# Minibinder interactions with a Desulfosarcina ovata nucleotidyltransferase domain-containing protein

## The starting design

The starting design was a 68-residue helical minibinder directed at a nucleotidyltransferase domain-containing protein from Desulfosarcina ovata, possibly a single domain of it.

Target sequence: MSHLDQNSRNEPFDISVWQRTNEKKRQEREWQRLKVYDRTWEAIDRLKERYPFDAVYFFGSLTKPYKFFGSSDIDIGIEGLNKYLHYRFISDLTGLLKREIDVVRLEDCPFAGTIRKWGVQWKRRK

Starting binder sequence: DDEDDAETEELEREIREVAPKAGISPRRVELLLHAIERAREDPRSSELLALLRELFQFLMEREREARQ

Backbone model:
């Protein structure tokens, strides 16, 4: 909206500046992935107090370097939670993270073996 | 193939030995180690290893900056 916006086409294009800007954006998205991963871990810490489960795994793009974007869902596999608590667990987790969450019951999931093998298992930390 | 395995083992060893001392949290160390294990079974393992080394260097830099 400024004079610079109207005249910006006169500025020389510098491919190296464009490349460095893109690398900074890519690293910033990766930093957001790590922050979301930390927040998700902490949310599971809190929910463990109310929701007895045997295991929780993070999977999908949250666990894959440079594959997590602002539109990405958080993918969770859960095992050993009473099935009648499933949607309450999802509701509470969504409230803590304020983001799209996909939670699958490993007991009902045809790819549970893949999740157990390649997921990052939540473990209690002090 | 064998050279990629040696590079993977070296990166894994660096992460296990250096990352905690640099202040990278145990859960982030776990995340890095899981990505390495996934890279061992991916046909594009050299590309994934380069990304993981980049990520590791990024986390090291963030920890260094946080101490300033």
């Amino acid at each position: 909206m400024s004079h610079l916006d109207q005249n910006s086409r006169n500025e020389p294009f510098d491919i190296s500046v464009w490349q460095r800007t893109n690398e900074k954006k890519r690293q910033e998205r990766e930093w957001q992935r790590l922050k979301v991963y930390d927040r998700t871990w902490e949310a599971i810490d809190r929910l463990k107090e109310r929701y007895p489960f045997d295991a929780v795994y993070f999977f999908g793009s949250l666990t894959k370097p440079y594959k997590f974007f602002g539109s990405s869902d958080i993918d969770i596999g859960i095992e050993g939670l009473n099935k009648y608590l499933h949607y309450r667990f999802i509701s509470d987790l969504t409230g803590l993270l304020k983001r799209e969450i996909d939670v699958v019951r490993l007991e009902d999931c045809p790819f549970a073996g893949t999740i157990r093998k390649w997921g990052v298992q939540w473990k209690r930390r002090k | 193939d064998d050279e990629d395995d040696a590079e993977t083992e070296e990166l894994e060893r660096e992460i296990r030995e250096v990352a905690p001392k640099a202040g990278i949290s145990p859960r982030r160390v776990e995340l890095l180690l899981h990505a390495i294990e996934r890279a061992r079974e991916d046909p594009r393992s050299s590309e994934l290893l380069a990304l993981l080394r980049e990520l590791f260097q990024f986390l090291m830099e963030r920890e260094r900056e946080a101490r300033q």

All structures and changes in binding were computed, with nothing measured in the laboratory.

Binder helix 2 ran from target D38 and E42, which paired with its arginines, past Y37 and T63 to the stretch from K117 to V120. Binder helix 3 lay against the target helix bearing R26, Q27, E30 and W31, and against loop residues P65 and Y66. Each variant was built on and compared with the baseline, the best design up to that point.

## The central leucines and helix 3

Mutating L to G at position 31 together with L to I at position 55 was expected to reduce affinity greatly. Binder L31 had rested on target Y37 and T63, and binder L55 on target E30, P65 and Y66, but the variant had no reliable pose. Glycine removes a hydrophobic side chain and destabilizes helices, although the two effects were not separated here.

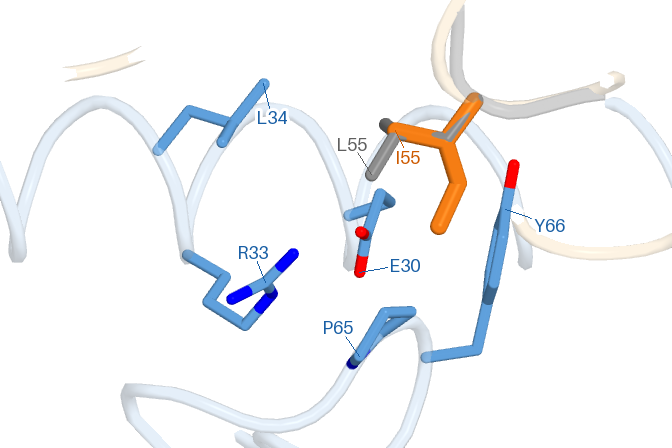
L to I at position 55, overlaid on the baseline pose near target E30, P65 and Y66, with the old side chain gray, the new one orange and target residues blue. The close-ups each come from a single predicted structure, whose polar contacts are dashed; the text counts only contacts that most of the models share.

With R to K at position 62, the modelled interaction got stronger. Lysine lay against target W31 as arginine had, and the backbone of binder L55 gained a hydrogen bond to target Y66. Both side chains suit an aromatic ring, so the local contact did not explain the gain. This variant became the baseline.

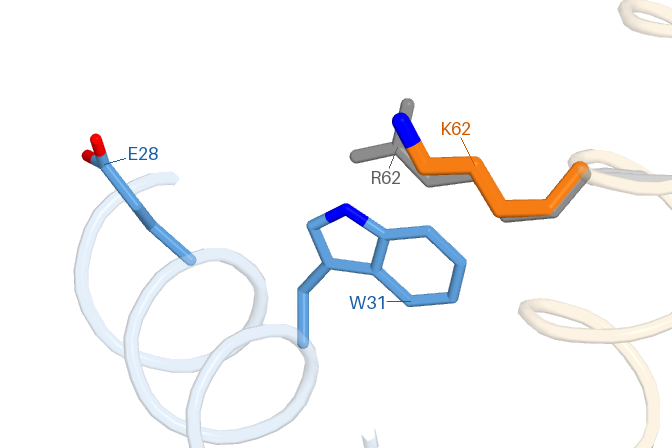
R to K at position 62, beside target E28 and W31.

L to D at position 51 was predicted to be harmless but no improvement. Aspartate kept the contact with target Y66 and added a salt bridge to target R26, while binder L52 lost touch with target P65. These changes may have cancelled, and the mutation was set aside.

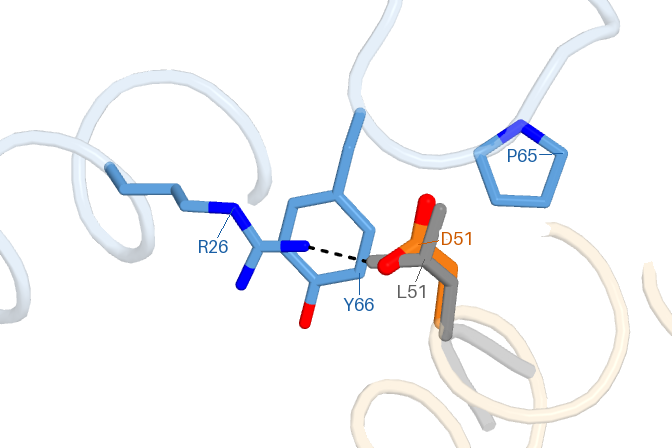
L to D at position 51, with target R26, P65 and Y66.

A variant combining L to K at position 31 with E to D at position 54 underperformed badly in silico, and could not be placed with confidence. Lysine put a charge where leucine had met target Y37 and T63. Aspartate shortened a side chain that had reached target R26, Q27 and Y66. Either could have contributed.

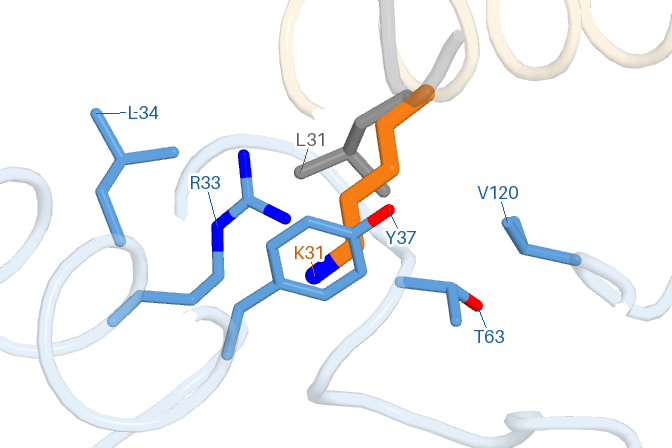
L to K at position 31, overlaid on the baseline pose near target L34, Y37 and T63.

L to V at position 55 left predicted affinity essentially unchanged and was not retained. Valine still touched target E30 and Y66, but lost P65 and the backbone hydrogen bond to Y66. Binder E54 gained a hydrogen bond to that tyrosine, perhaps compensating.

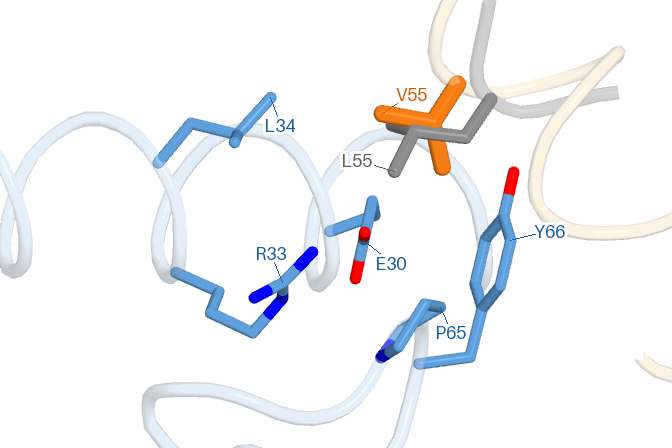
L to V at position 55, among target E30, P65 and Y66.

## The charged flanks and the center of the interface

R to I at position 27 was level with the baseline by the score and was not adopted. Isoleucine gave up salt bridges to target D38 and E42, yet kept the backbone hydrogen bond to Y37 and the packing against Y37, D38 and W41, and also touched R125. Packing may therefore have mattered more than charge here.

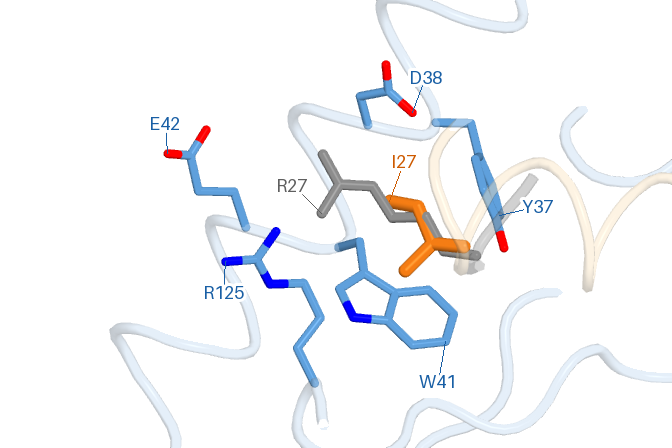
R to I at position 27, with target Y37, D38, W41, E42 and R125.

On its own, L to I at position 55 weakened the modelled interaction. Isoleucine touched the same target residues as leucine, E30, P65 and Y66, but the backbone hydrogen bond to Y66 disappeared. Valine had lost that bond without penalty, so the larger branched side chain may simply have fitted less well.

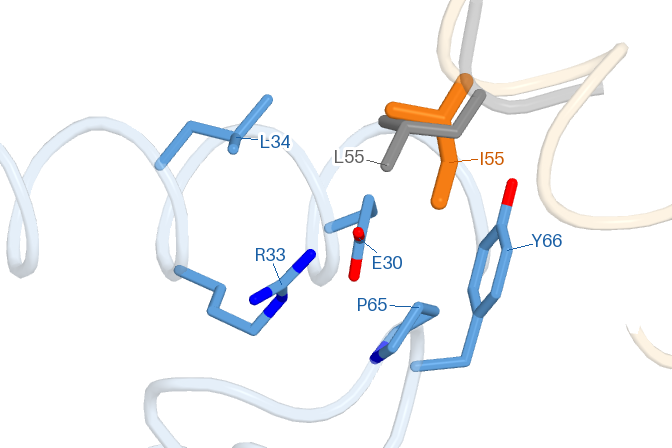
L to I at position 55, facing target E30, P65 and Y66.

The variant with L to Q at position 55 was inferior by the score. Glutamine lay against target E30 and Y66, losing P65 and the backbone hydrogen bond without forming a polar contact of its own. A long amide left without a partner could account for the cost.

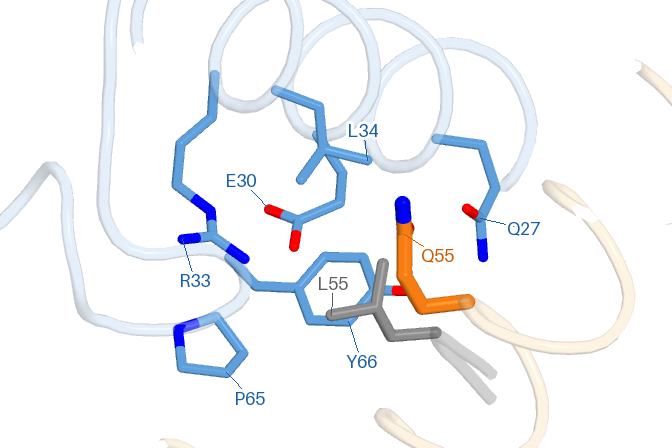
L to Q at position 55, near target Q27, E30, P65 and Y66.

L to F at position 31 was predicted to be very harmful. No dependable pose remained to replace the one in which leucine met target Y37 and T63. Phenylalanine is also hydrophobic, which suggested that this site demanded a particular size and shape.

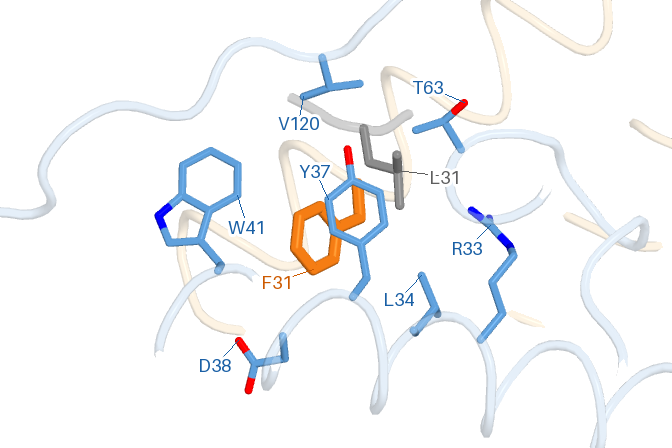
L to F at position 31, surrounded by target L34, Y37, W41 and T63.

R to L at position 38 made little difference in silico and was not kept. Leucine still touched target K64 and removed a positive charge from beside it, but lost target W118, and binder E41 lost its salt bridge to target K117. Relieved repulsion may have offset the lost contacts.

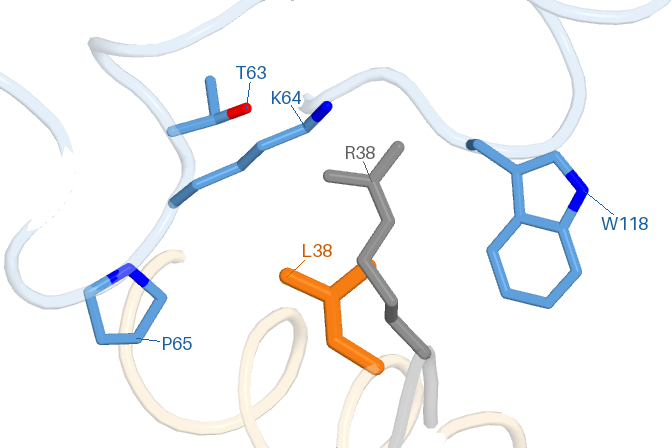
R to L at position 38, with target T63, K64 and W118.

By itself, L to K at position 31 was expected to reduce affinity sharply, again leaving the pose uncertain. This mutation was thus sufficient to account for the earlier result with D54. Burying a charge against target Y37 and T63 was the likely cost.

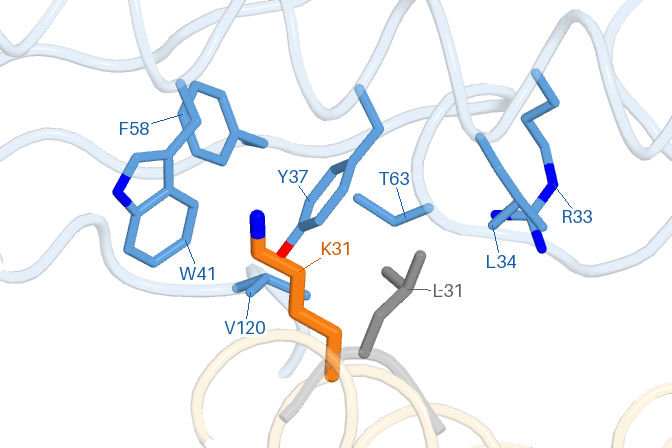
L to K at position 31, overlaid on the baseline pose near target Y37, W41 and T63.

Mutating E to K at position 54 made the modelled interaction weaker. Glutamate had formed a salt bridge with target R26, hydrogen-bonded to Q27 and leaned on Y66, whereas lysine only grazed target E23. Binder L55 also lost hold of target Y66. The reversed charge was probably unwelcome beside R26.

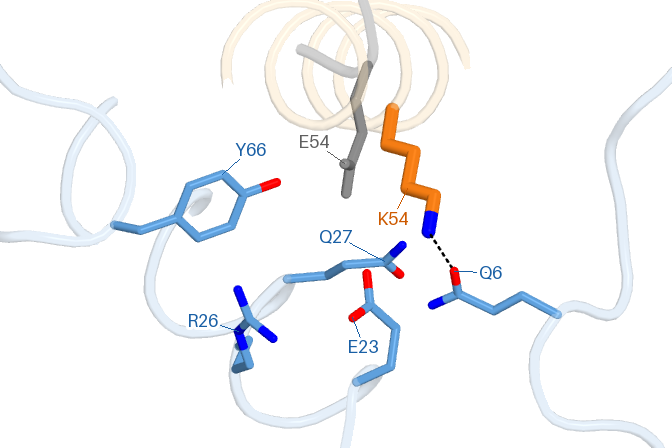
E to K at position 54, with target E23, R26, Q27 and Y66.

R to V at position 28 underperformed by a wide margin in silico. Arginine had lain against target W31 and formed a salt bridge with D38, while valine reached only target L34. Neighboring binder R27 also lost its packing on target Y37 and D38 and its backbone hydrogen bond, suggesting that R28 held this end of the helix in place.

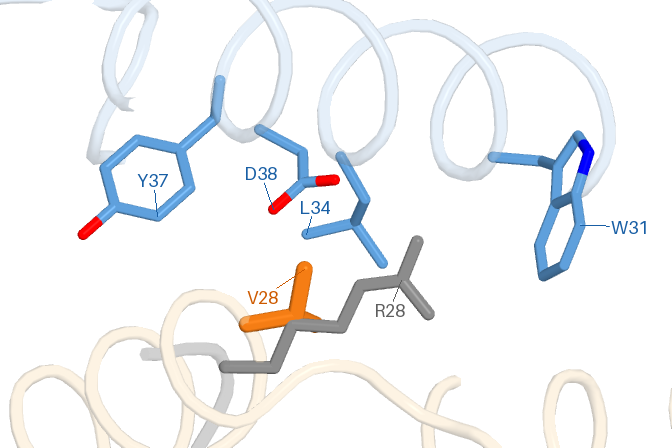
R to V at position 28, among target W31, L34, Y37 and D38.

## The target loops and the adjoining helix

Pairing R to L at position 38 with F to Y at position 58 was predicted to be severely harmful, and no trustworthy pose emerged. Since L38 alone had been tolerated, suspicion fell on the hydroxyl added where binder F58 had met target Q27 and W31. Tyrosine was not tested alone, however.

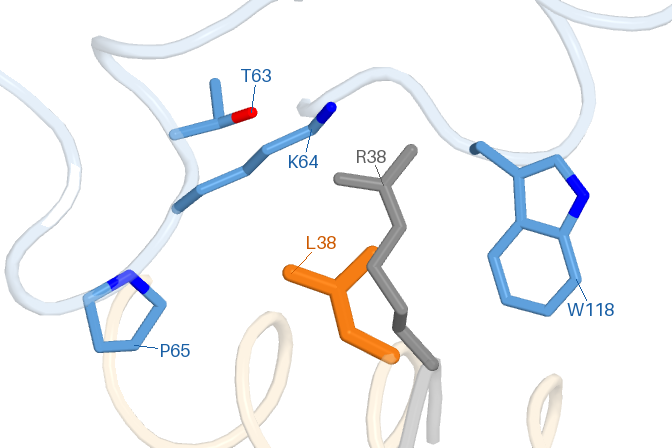
R to L at position 38, overlaid on the baseline pose near target K64 and W118.

H to N at position 34 was expected to enhance affinity. Asparagine kept histidine's hydrogen bonds to the backbone of target W118 and G119, but its packing narrowed to V120 alone. Binder R38 gained a hydrogen bond to the target W118 backbone. The compact amide may have let the helix settle more closely, and this variant became the baseline.

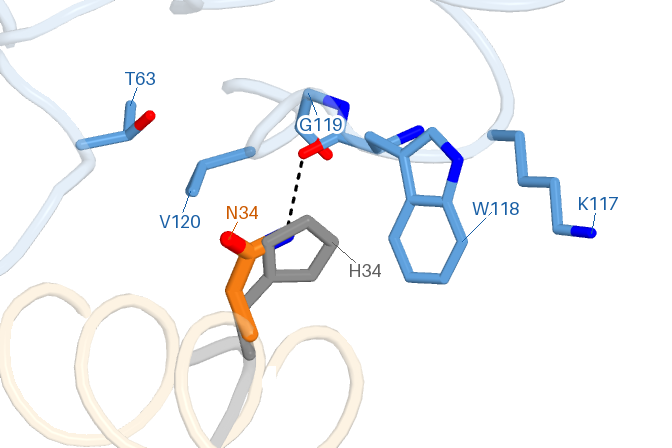
H to N at position 34, beside target W118, G119 and V120.

L to D at position 51 combined with L to S at position 55 outperformed the baseline in silico, and both were retained. Aspartate kept its contact with target Y66 and formed salt bridges to R26 and K67. Serine exchanged leucine's packing on target E30 and P65 for a hydrogen bond to E30 and contact with Y66. Short polar residues appeared to suit this charged patch, but D51 alone had been neutral on an earlier baseline and S55 was never isolated, so neither could be credited separately.

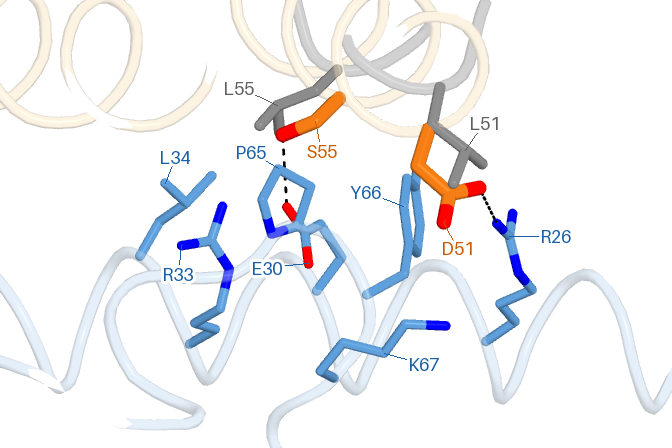
L to D at position 51 and L to S at position 55, with target R26, E30, Y66 and K67.

## The resulting interface

The best design carried N34, D51, S55 and K62. It was far superior to the start by the score, and its interface was predicted with confidence.

Final binder sequence: DDEDDAETEELEREIREVAPKAGISPRRVELLLNAIERAREDPRSSELLADLRESFQFLMEKEREARQ

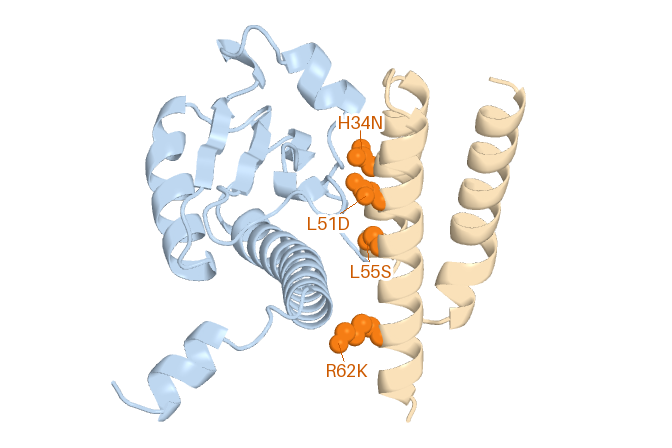
The whole final complex, with the target pale blue, the binder pale orange and side chains that differ from the start as orange spheres.

The predictions favored two anchors on binder helix 2: L31 against target Y37 and T63, and R28 between target W31 and D38. They also favored a small amide at binder position 34 to meet the backbone of target W118 and G119. Binder positions 27 and 38 each tolerated an aliphatic replacement.

On helix 3, the preferred arrangement placed acidic D51 and E54 toward target R26, S55 toward target E30, and F58 and K62 against target W31. The predictions argued against phenylalanine, lysine and probably glycine at binder position 31, valine at 28, a positive charge at 54, isoleucine or glutamine at 55 and, less certainly, tyrosine at 58.